Q: The target is a type II secretion system lipoprotein from Gammaproteobacteria.

Target sequence: MLAQSSGTTVKMTIISEAGTQTTQTPDAFLTSYQRQMCADPTVKLMITEGINYSITINDTRTGNQYQRKLDRTTCGIVKA

Starting minibinder: SEEETVRELDRIIDEAIASGVTPEGPDAVADELVSVLEKNGFDDPNVHDLMVLSKAILKLLLKIKKN

Predicted structure:
Amino acid sequence: MLAQSSGTTVKMTIISEAGTQTTQTPDAFLTSYQRQMCADPTVKLMITEGINYSITINDTRTGNQYQRKLDRTTCGIVKA
Amino acid sequence: SEEETVRELDRIIDEAIASGVTPEGPDAVADELVSVLEKNGFDDPNVHDLMVLSKAILKLLLKIKKN
């Protein structure tokens, strides 16, 4: 698992070798993660302050890569 | 064990801030946070464990920006 940051951007990369949960694909896992992160008050605060977050899963079994971004747009955060 | 892991992550963040982590430096601290999770058996993350790590890294970045 790799985490990187540069200025206001955080990038996390997960290398999946040991298999994820047997009932979830990497895409389903990231959808659940995104939904829960976007709902978290701490994460909302960070995004509102301009932090950009990106997560990538590299599935070495298939060679597939899955990516999600967490920002105001993808989290659906609406400012009044 | 999750509570212990979270406390350890928070401790590492506080130590980094106290030691004067530079604007260039959050990658080294992020590597340490990842290492703590791997050492505690978080080497195949589920959604919750990943949220714990993600929030720790975001807290670190926010504290660095405020310093």

A: All structures and binding effects here are computed predictions, not measurements.

Q: The first trial is E38A+L62Y. Binder Glu38, in helix 2, grazes target Met1, and Leu62, in helix 3, rests on target Met46 and Glu49. Does the binder attach better afterward?

A: No, it is predicted to attach about as before. Ala38 has no steady contact and Tyr62 keeps leucine's partners, so the ring seems to add little. The starting design remains the baseline.

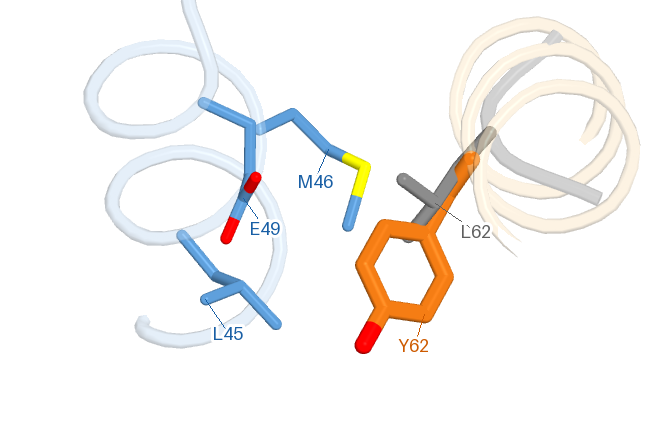
L62Y near target Met46 and Glu49, with the old side chain gray, the new one orange and target residues blue. Each close-up shows one of several predicted models, with close polar atoms joined by dashes; the description keeps to bonds found in a majority of the models.

Q: E38R+L61V changes Glu38 again, along with binder Leu61, which touches target Thr8 and Ile51. Which way does affinity shift?

A: Neither way, by prediction, so the baseline stays. Arg38 finds no lasting partner, while Val61 meets target Val10 instead, perhaps an even trade.

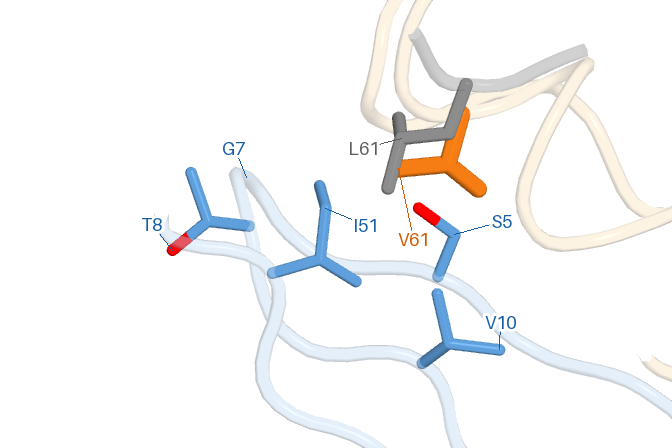
L61V near target Thr8, Val10 and Ile51.

Q: Binder Asp27 hydrogen-bonds to the backbone of target Ser5, and binder Ser54 to target Tyr33 and Tyr53. Is D27A+S54W a weaker or stronger partner?

A: Weaker, the prediction suggests, and it is dropped. No reliable bound structure emerges. Alanine cannot make aspartate's hydrogen bond and tryptophan may be too bulky, so either could be responsible.

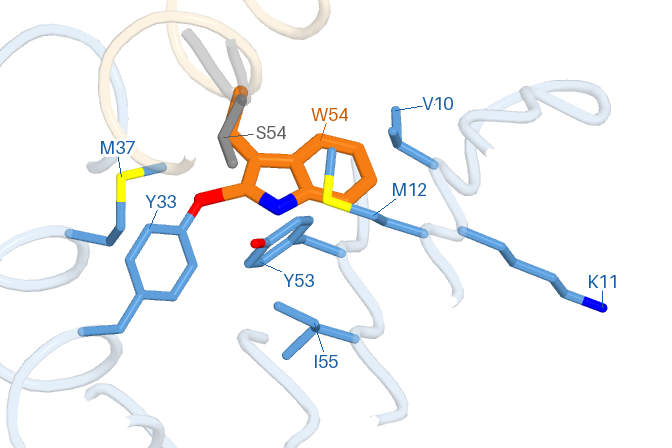
S54W among target Met12, Tyr33, Met37 and Tyr53.

Q: In binder helix 3, Val47 sits against target Phe29, Ser32 and Tyr33, and Leu53 against target Met1 and Met12. Would V47L+L53F mature affinity?

A: No, it erodes predicted affinity and is set aside. The binder cannot be placed with confidence. The larger side chains may crowd the interface, though their effects are not separated.

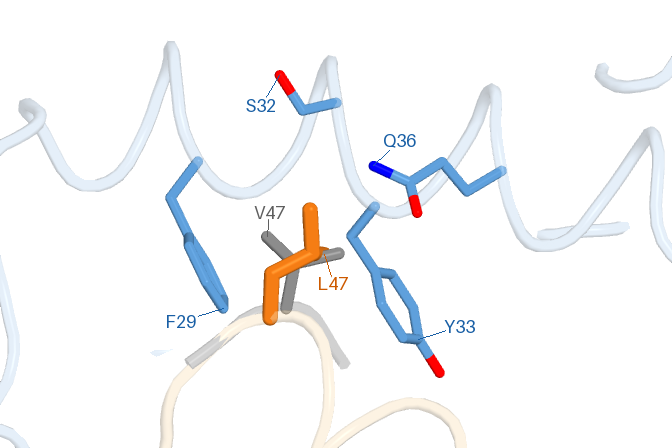
V47L beside target Phe29, Ser32, Tyr33 and Gln36.

Q: Binder Lys55, in helix 3, forms a salt bridge with target Asp40. Would binding suffer with K55E?

A: Yes, binding is expected to suffer, so lysine stays. There is no dependable model of the complex, but reversing the charge probably turns attraction to Asp40 into repulsion.

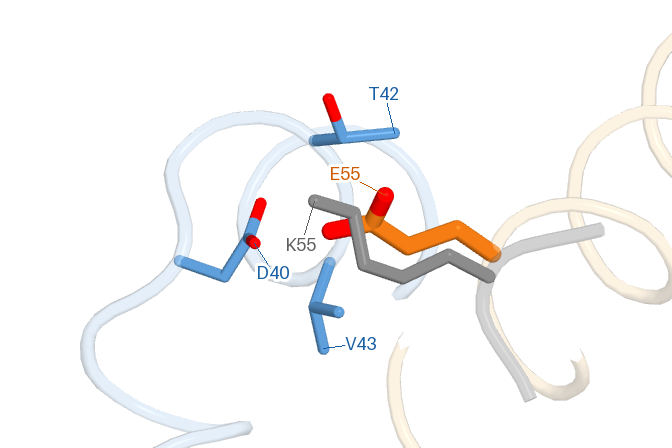
K55E near target Asp40, Thr42 and Val43.

Q: D27S+E38A replaces the binder residues that bond to target Ser5 and graze target Met1. What happens to affinity?

A: Computed affinity holds steady, as does the baseline. Ser27 only brushes target Ala3, Gln4 and Ser5, while binder Pro26 settles against Ser5. The aspartate's hydrogen bond appears dispensable here.

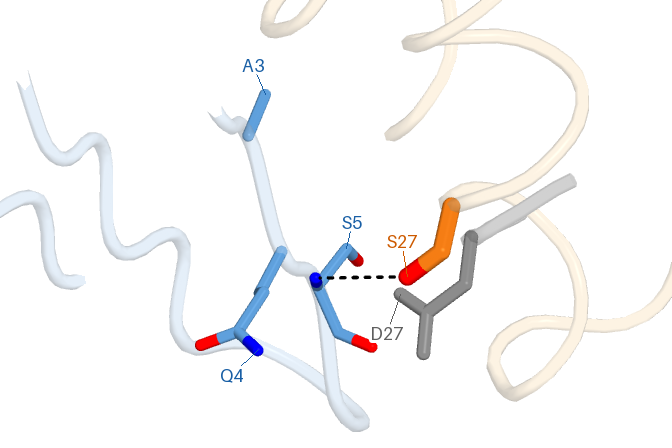
D27S beside target Ala3, Gln4 and Ser5.

Q: Binder Leu58 contacts target Met46 and Tyr53, and binder Leu62 contacts target Met46 and Glu49. Does L58R+L62M attach better?

A: No, it is predicted to attach less well and is discarded. Its placement is uncertain. Since position 62 tolerates tyrosine, the likelier cause is a long, charged arginine in hydrophobic surroundings.

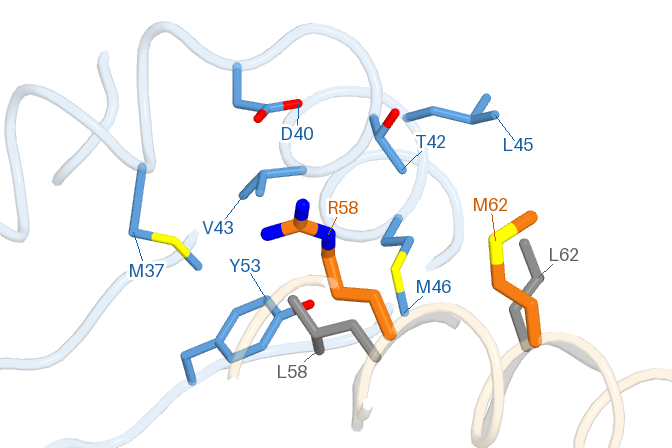
L58R+L62M near target Met37, Val43, Met46 and Tyr53.

Q: Binder Leu50 nestles among target Met1, Met12, Ile14, Phe29, Tyr33 and Ile55, and binder Ser54 bonds to the target tyrosines. In which direction does L50V+S54M move affinity?

A: Downward; modelled affinity drops and the baseline stands. No convincing complex forms in the prediction. Valine may underfill the hydrophobic patch, or methionine may overfill serine's place while sacrificing its hydroxyl.

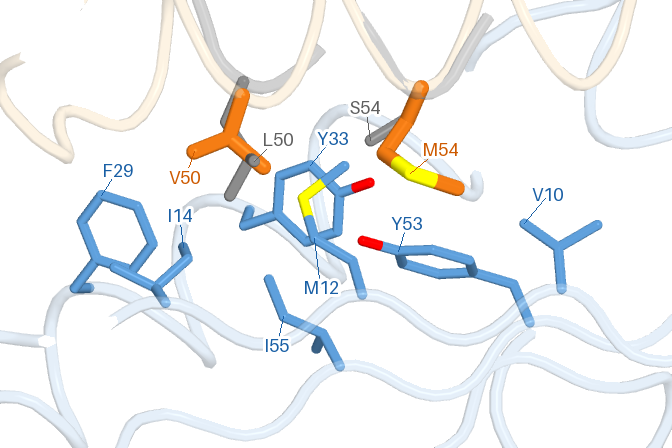
L50V+S54M among target Met12, Ile14, Phe29, Tyr33 and Tyr53.

Q: Binder Ala30, in helix 2, hardly reaches target Ala3. Is A30I a weaker or stronger partner?

A: Stronger, it appears from the prediction, and it becomes the baseline. Ile30 now lies against Ala3, so the longer hydrophobic side chain probably fills a gap beside that target strand.

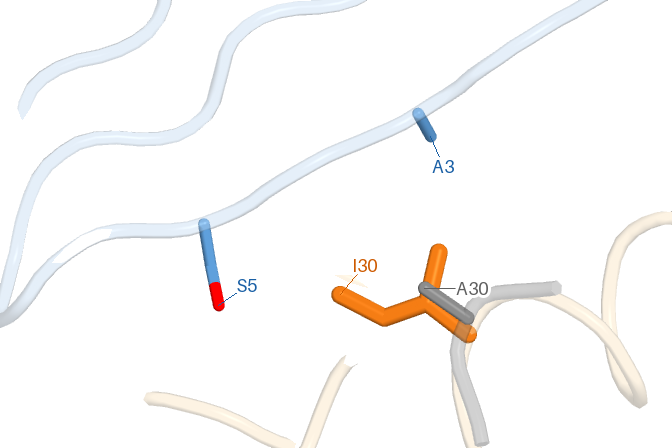
A30I near target Ala3 and Ser5.

Q: Neighboring binder Asp31 also skims target Ala3. Would D31Y count as affinity-maturing?

A: No, predicted affinity stays flat, and it is not kept. Despite small contact shifts elsewhere, Tyr31 gains no steady partner, which may explain the lack of benefit.

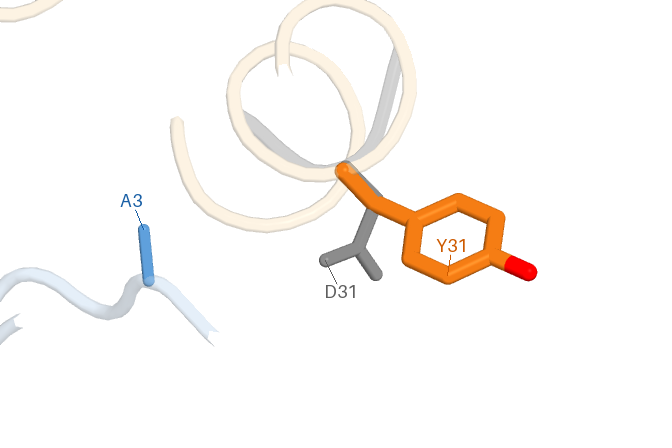
D31Y near target Ala3.

Q: D44F+L50F changes binder loop residue Asp44, which brushes target Thr20, and Leu50 in the hydrophobic patch. Would binding suffer?

A: No, it is expected to hold steady, leaving the baseline unchanged. Phe44 reaches target Met1, though binder Leu53 loses it. Phe50 keeps all of leucine's partners, so the patch seems to accommodate a ring.

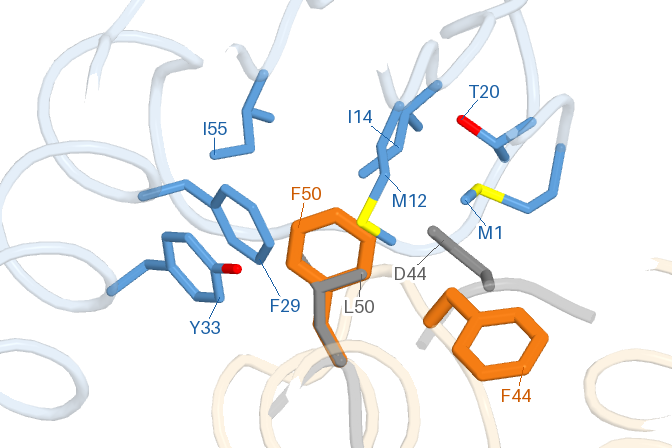
D44F+L50F among target Met1, Met12, Ile14, Thr20, Phe29 and Tyr33.

Q: V47L+L62Y revisits binder Val47, on target Phe29, Ser32 and Tyr33, and binder Leu62, on target Met46 and Glu49. What happens to affinity?

A: Modelled affinity holds level, and neither mutation is adopted. Both positions keep their partners, and Leu47 adds target Gln36. This tolerance makes L53F the likelier problem in V47L+L53F.

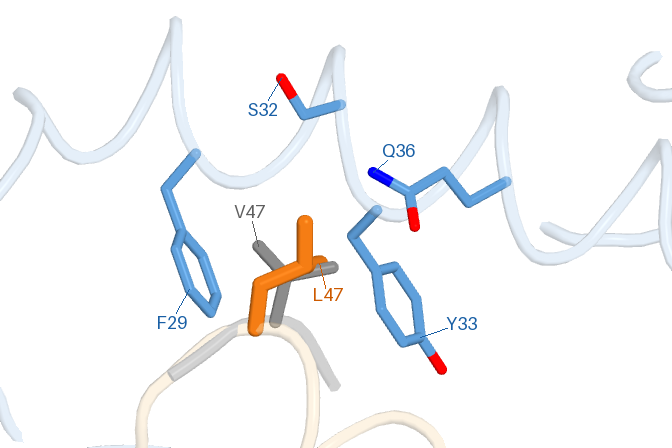
V47L against target Phe29, Ser32, Tyr33 and Gln36.

Q: Binder Lys59, in helix 3, leans on target Met46. Does K59M make the binder attach better?

A: No, predicted attachment is about as before, so the baseline stays. Met59 touches the same residue, suggesting that this contact needs a long side chain's nonpolar surface more than a charge.

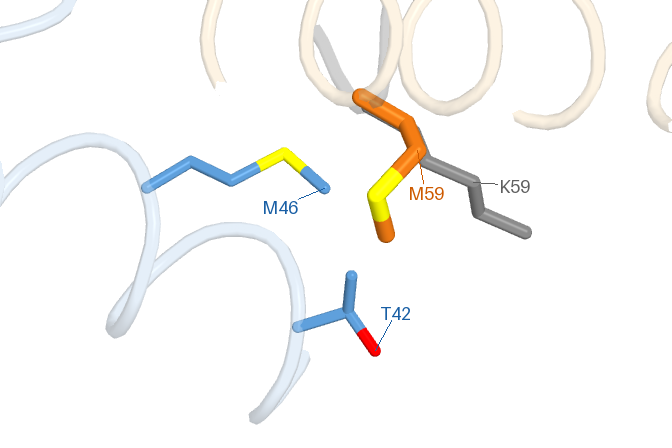
K59M near target Thr42 and Met46.

Q: Binder loop residue Pro45 contacts target Met1, and binder Leu58 now contacts target Met46, Ile51 and Tyr53. Which way does P45G+L58G shift affinity?

A: Upward; predicted affinity rises greatly, making this the baseline. Gly45 only grazes target Phe29, and Gly58 only grazes target Val10 and leucine's former partners. Binder Asp27 and Ile30 gain contacts around target Gln4 and Ser5, while binder Leu50 and Ser54 lose some of theirs.

These contacts do not readily explain so large a gain. A freer loop or less bulk in helix 3 might let the binder seat differently, but neither mutation can be credited alone.

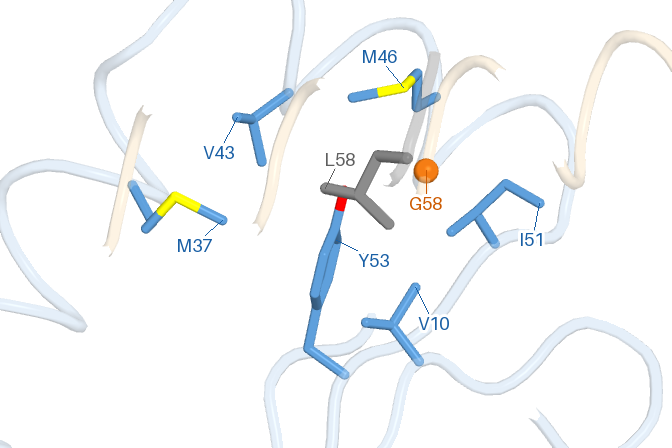
L58G among target Val10, Met46, Ile51 and Tyr53.

Q: Binder Leu50 now touches target Met12, Ile14, Phe29 and Tyr33, while binder Ser54 bonds to target Tyr33 beside Met37 and Tyr53. Is L50F+S54D a weaker or stronger partner?

A: Weaker, by prediction, and it is rejected. Phe50 keeps those contacts and Asp54 still bonds to Tyr33, but it now lies against target Val10 and Met12. Binder Asp27 also loses its bonds to target Ser5. Given the earlier tolerance of L50F, burying aspartate's charge is the likelier cost.

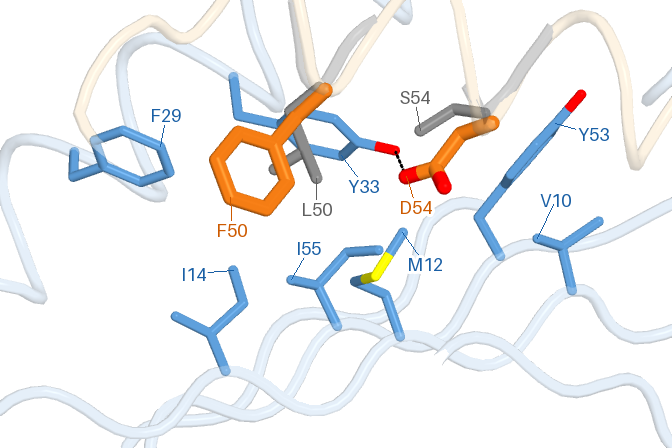
L50F+S54D among target Val10, Met12, Phe29, Tyr33 and Tyr53.

Q: Binder Asp27 touches target Gln4 and bonds to Ser5, and binder Ile57 rests on target Val10. Would D27N+I57L mature affinity?

A: No, computed affinity stays flat, and the baseline is retained. Asn27 makes only glancing contact. Leu57 keeps Val10 and picks up target Met12 as binder Leu50 loses it, so the packing seems merely redistributed.

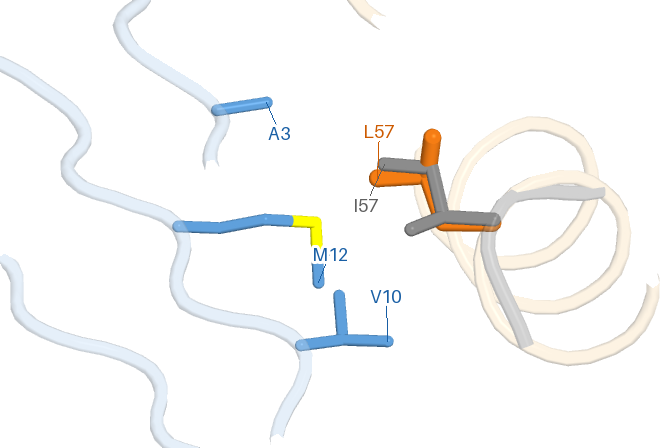
I57L near target Ala3, Val10 and Met12.

Q: Binder Lys55 pairs with target Asp40 and runs along Thr42, Val43 and Met46. Binder Leu61 meets target Ser5, Thr8 and Val10. Would binding suffer with K55M+L61E?

A: Yes, it is predicted to suffer, so both are dropped. Met55 keeps the other partners but loses Asp40, while Glu61 bonds to Ser5 and leaves Val10. A cost from losing the salt bridge would agree with K55E, though Glu61 may contribute.

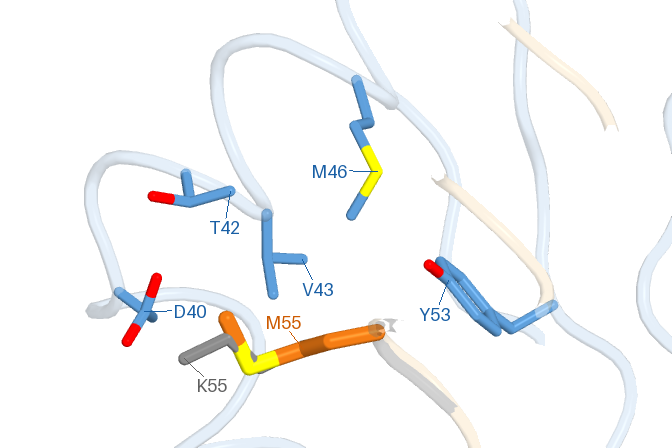
K55M near target Asp40, Thr42, Val43 and Met46.

Q: In the binder's loops, Pro23 has no steady target contact, and Asp44 now touches target Met1 and Ile14. What happens to affinity with P23F+D44F?

A: Predicted affinity rises, and this becomes the baseline. Phe23 covers target loop residues Gly7 and Thr8, and Phe44 rests on Met1. The new contact at position 23 plausibly helps by extending the interface, but the pair shares the credit.

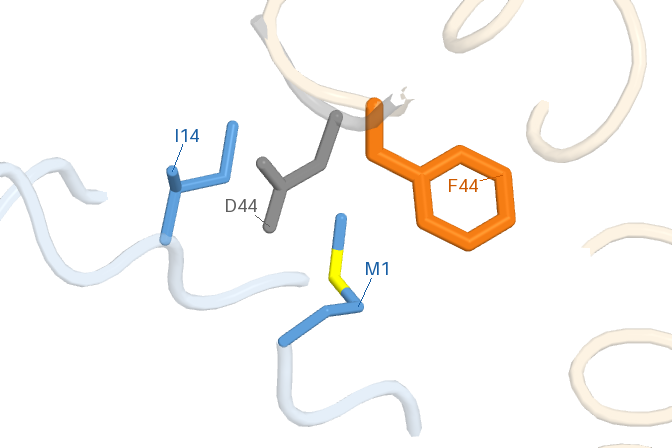
D44F beside target Met1 and Ile14.

Q: Binder Asp27 touches target Gln4 and bonds to the Ser5 backbone, while binder Ile30 lies on target Ala3 and Gln4. Does D27N+I30R attach better?

A: No, it is predicted to attach far less well and is not kept. Asn27 scarcely reaches Ser5, and Arg30 keeps Gln4 but loses Ala3. Contacts also slip at binder Ser54 and Leu62. Because D27N is tolerated alongside I57L, the likelier cause is replacing hydrophobic Ile30 with a charged residue.

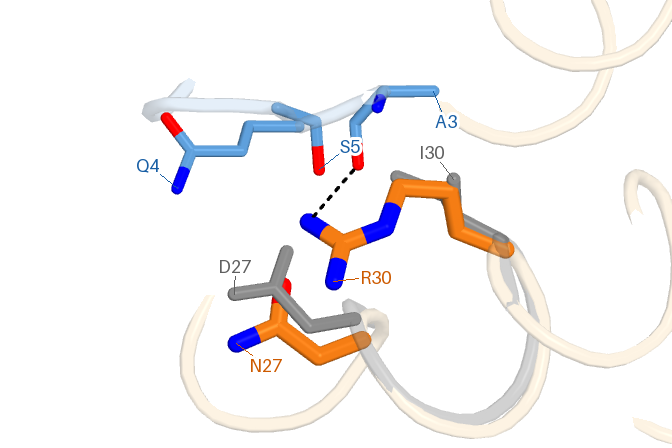
D27N+I30R beside target Ala3, Gln4 and Ser5.

Q: Which design ranks best overall?

A: The one carrying P23F+A30I+D44F+P45G+L58G. It is predicted to bind far better than the starting design, with a confidently modelled interface.

Its sequence: SEEETVRELDRIIDEAIASGVTFEGPDAVIDELVSVLEKNGFDFGNVHDLMVLSKAIGKLLLKIKKN

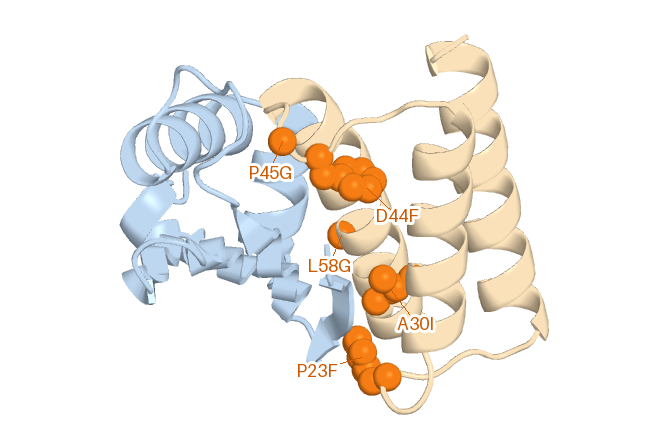
The final complex, with the target pale blue, the binder pale orange and side chains that differ from the start as orange spheres.

Q: What does this target want from a binder?

A: The predictions favor a largely hydrophobic face on binder helix 3. Val47, Leu50 and Met51 cover the target helix around Phe29, Tyr33 and Met37. Binder Leu53, Ile57 and Leu61 line the target strand bearing Val10 and Met12, and binder Leu62 meets target Met46. Within that face, they favor a small, uncharged serine at 54 for target Tyr33 and a positive lysine at 55 for target Asp40.

Around this core, they favor hydrophobic isoleucine at binder position 30, against target Ala3. Phenylalanines at 23 and 44 and glycines at 45 and 58 are also favored, though only as pairs. Binder Asp27's hydrogen bond appears optional, and the substitutions at 31, 38, 59 and 62 show no benefit.

The clearest thing to avoid is a negative charge at 55. With less certainty, because the mutations come in pairs, the predictions also disfavor bulk or charge at 54, a ring at 53, and arginine at 30 or 58.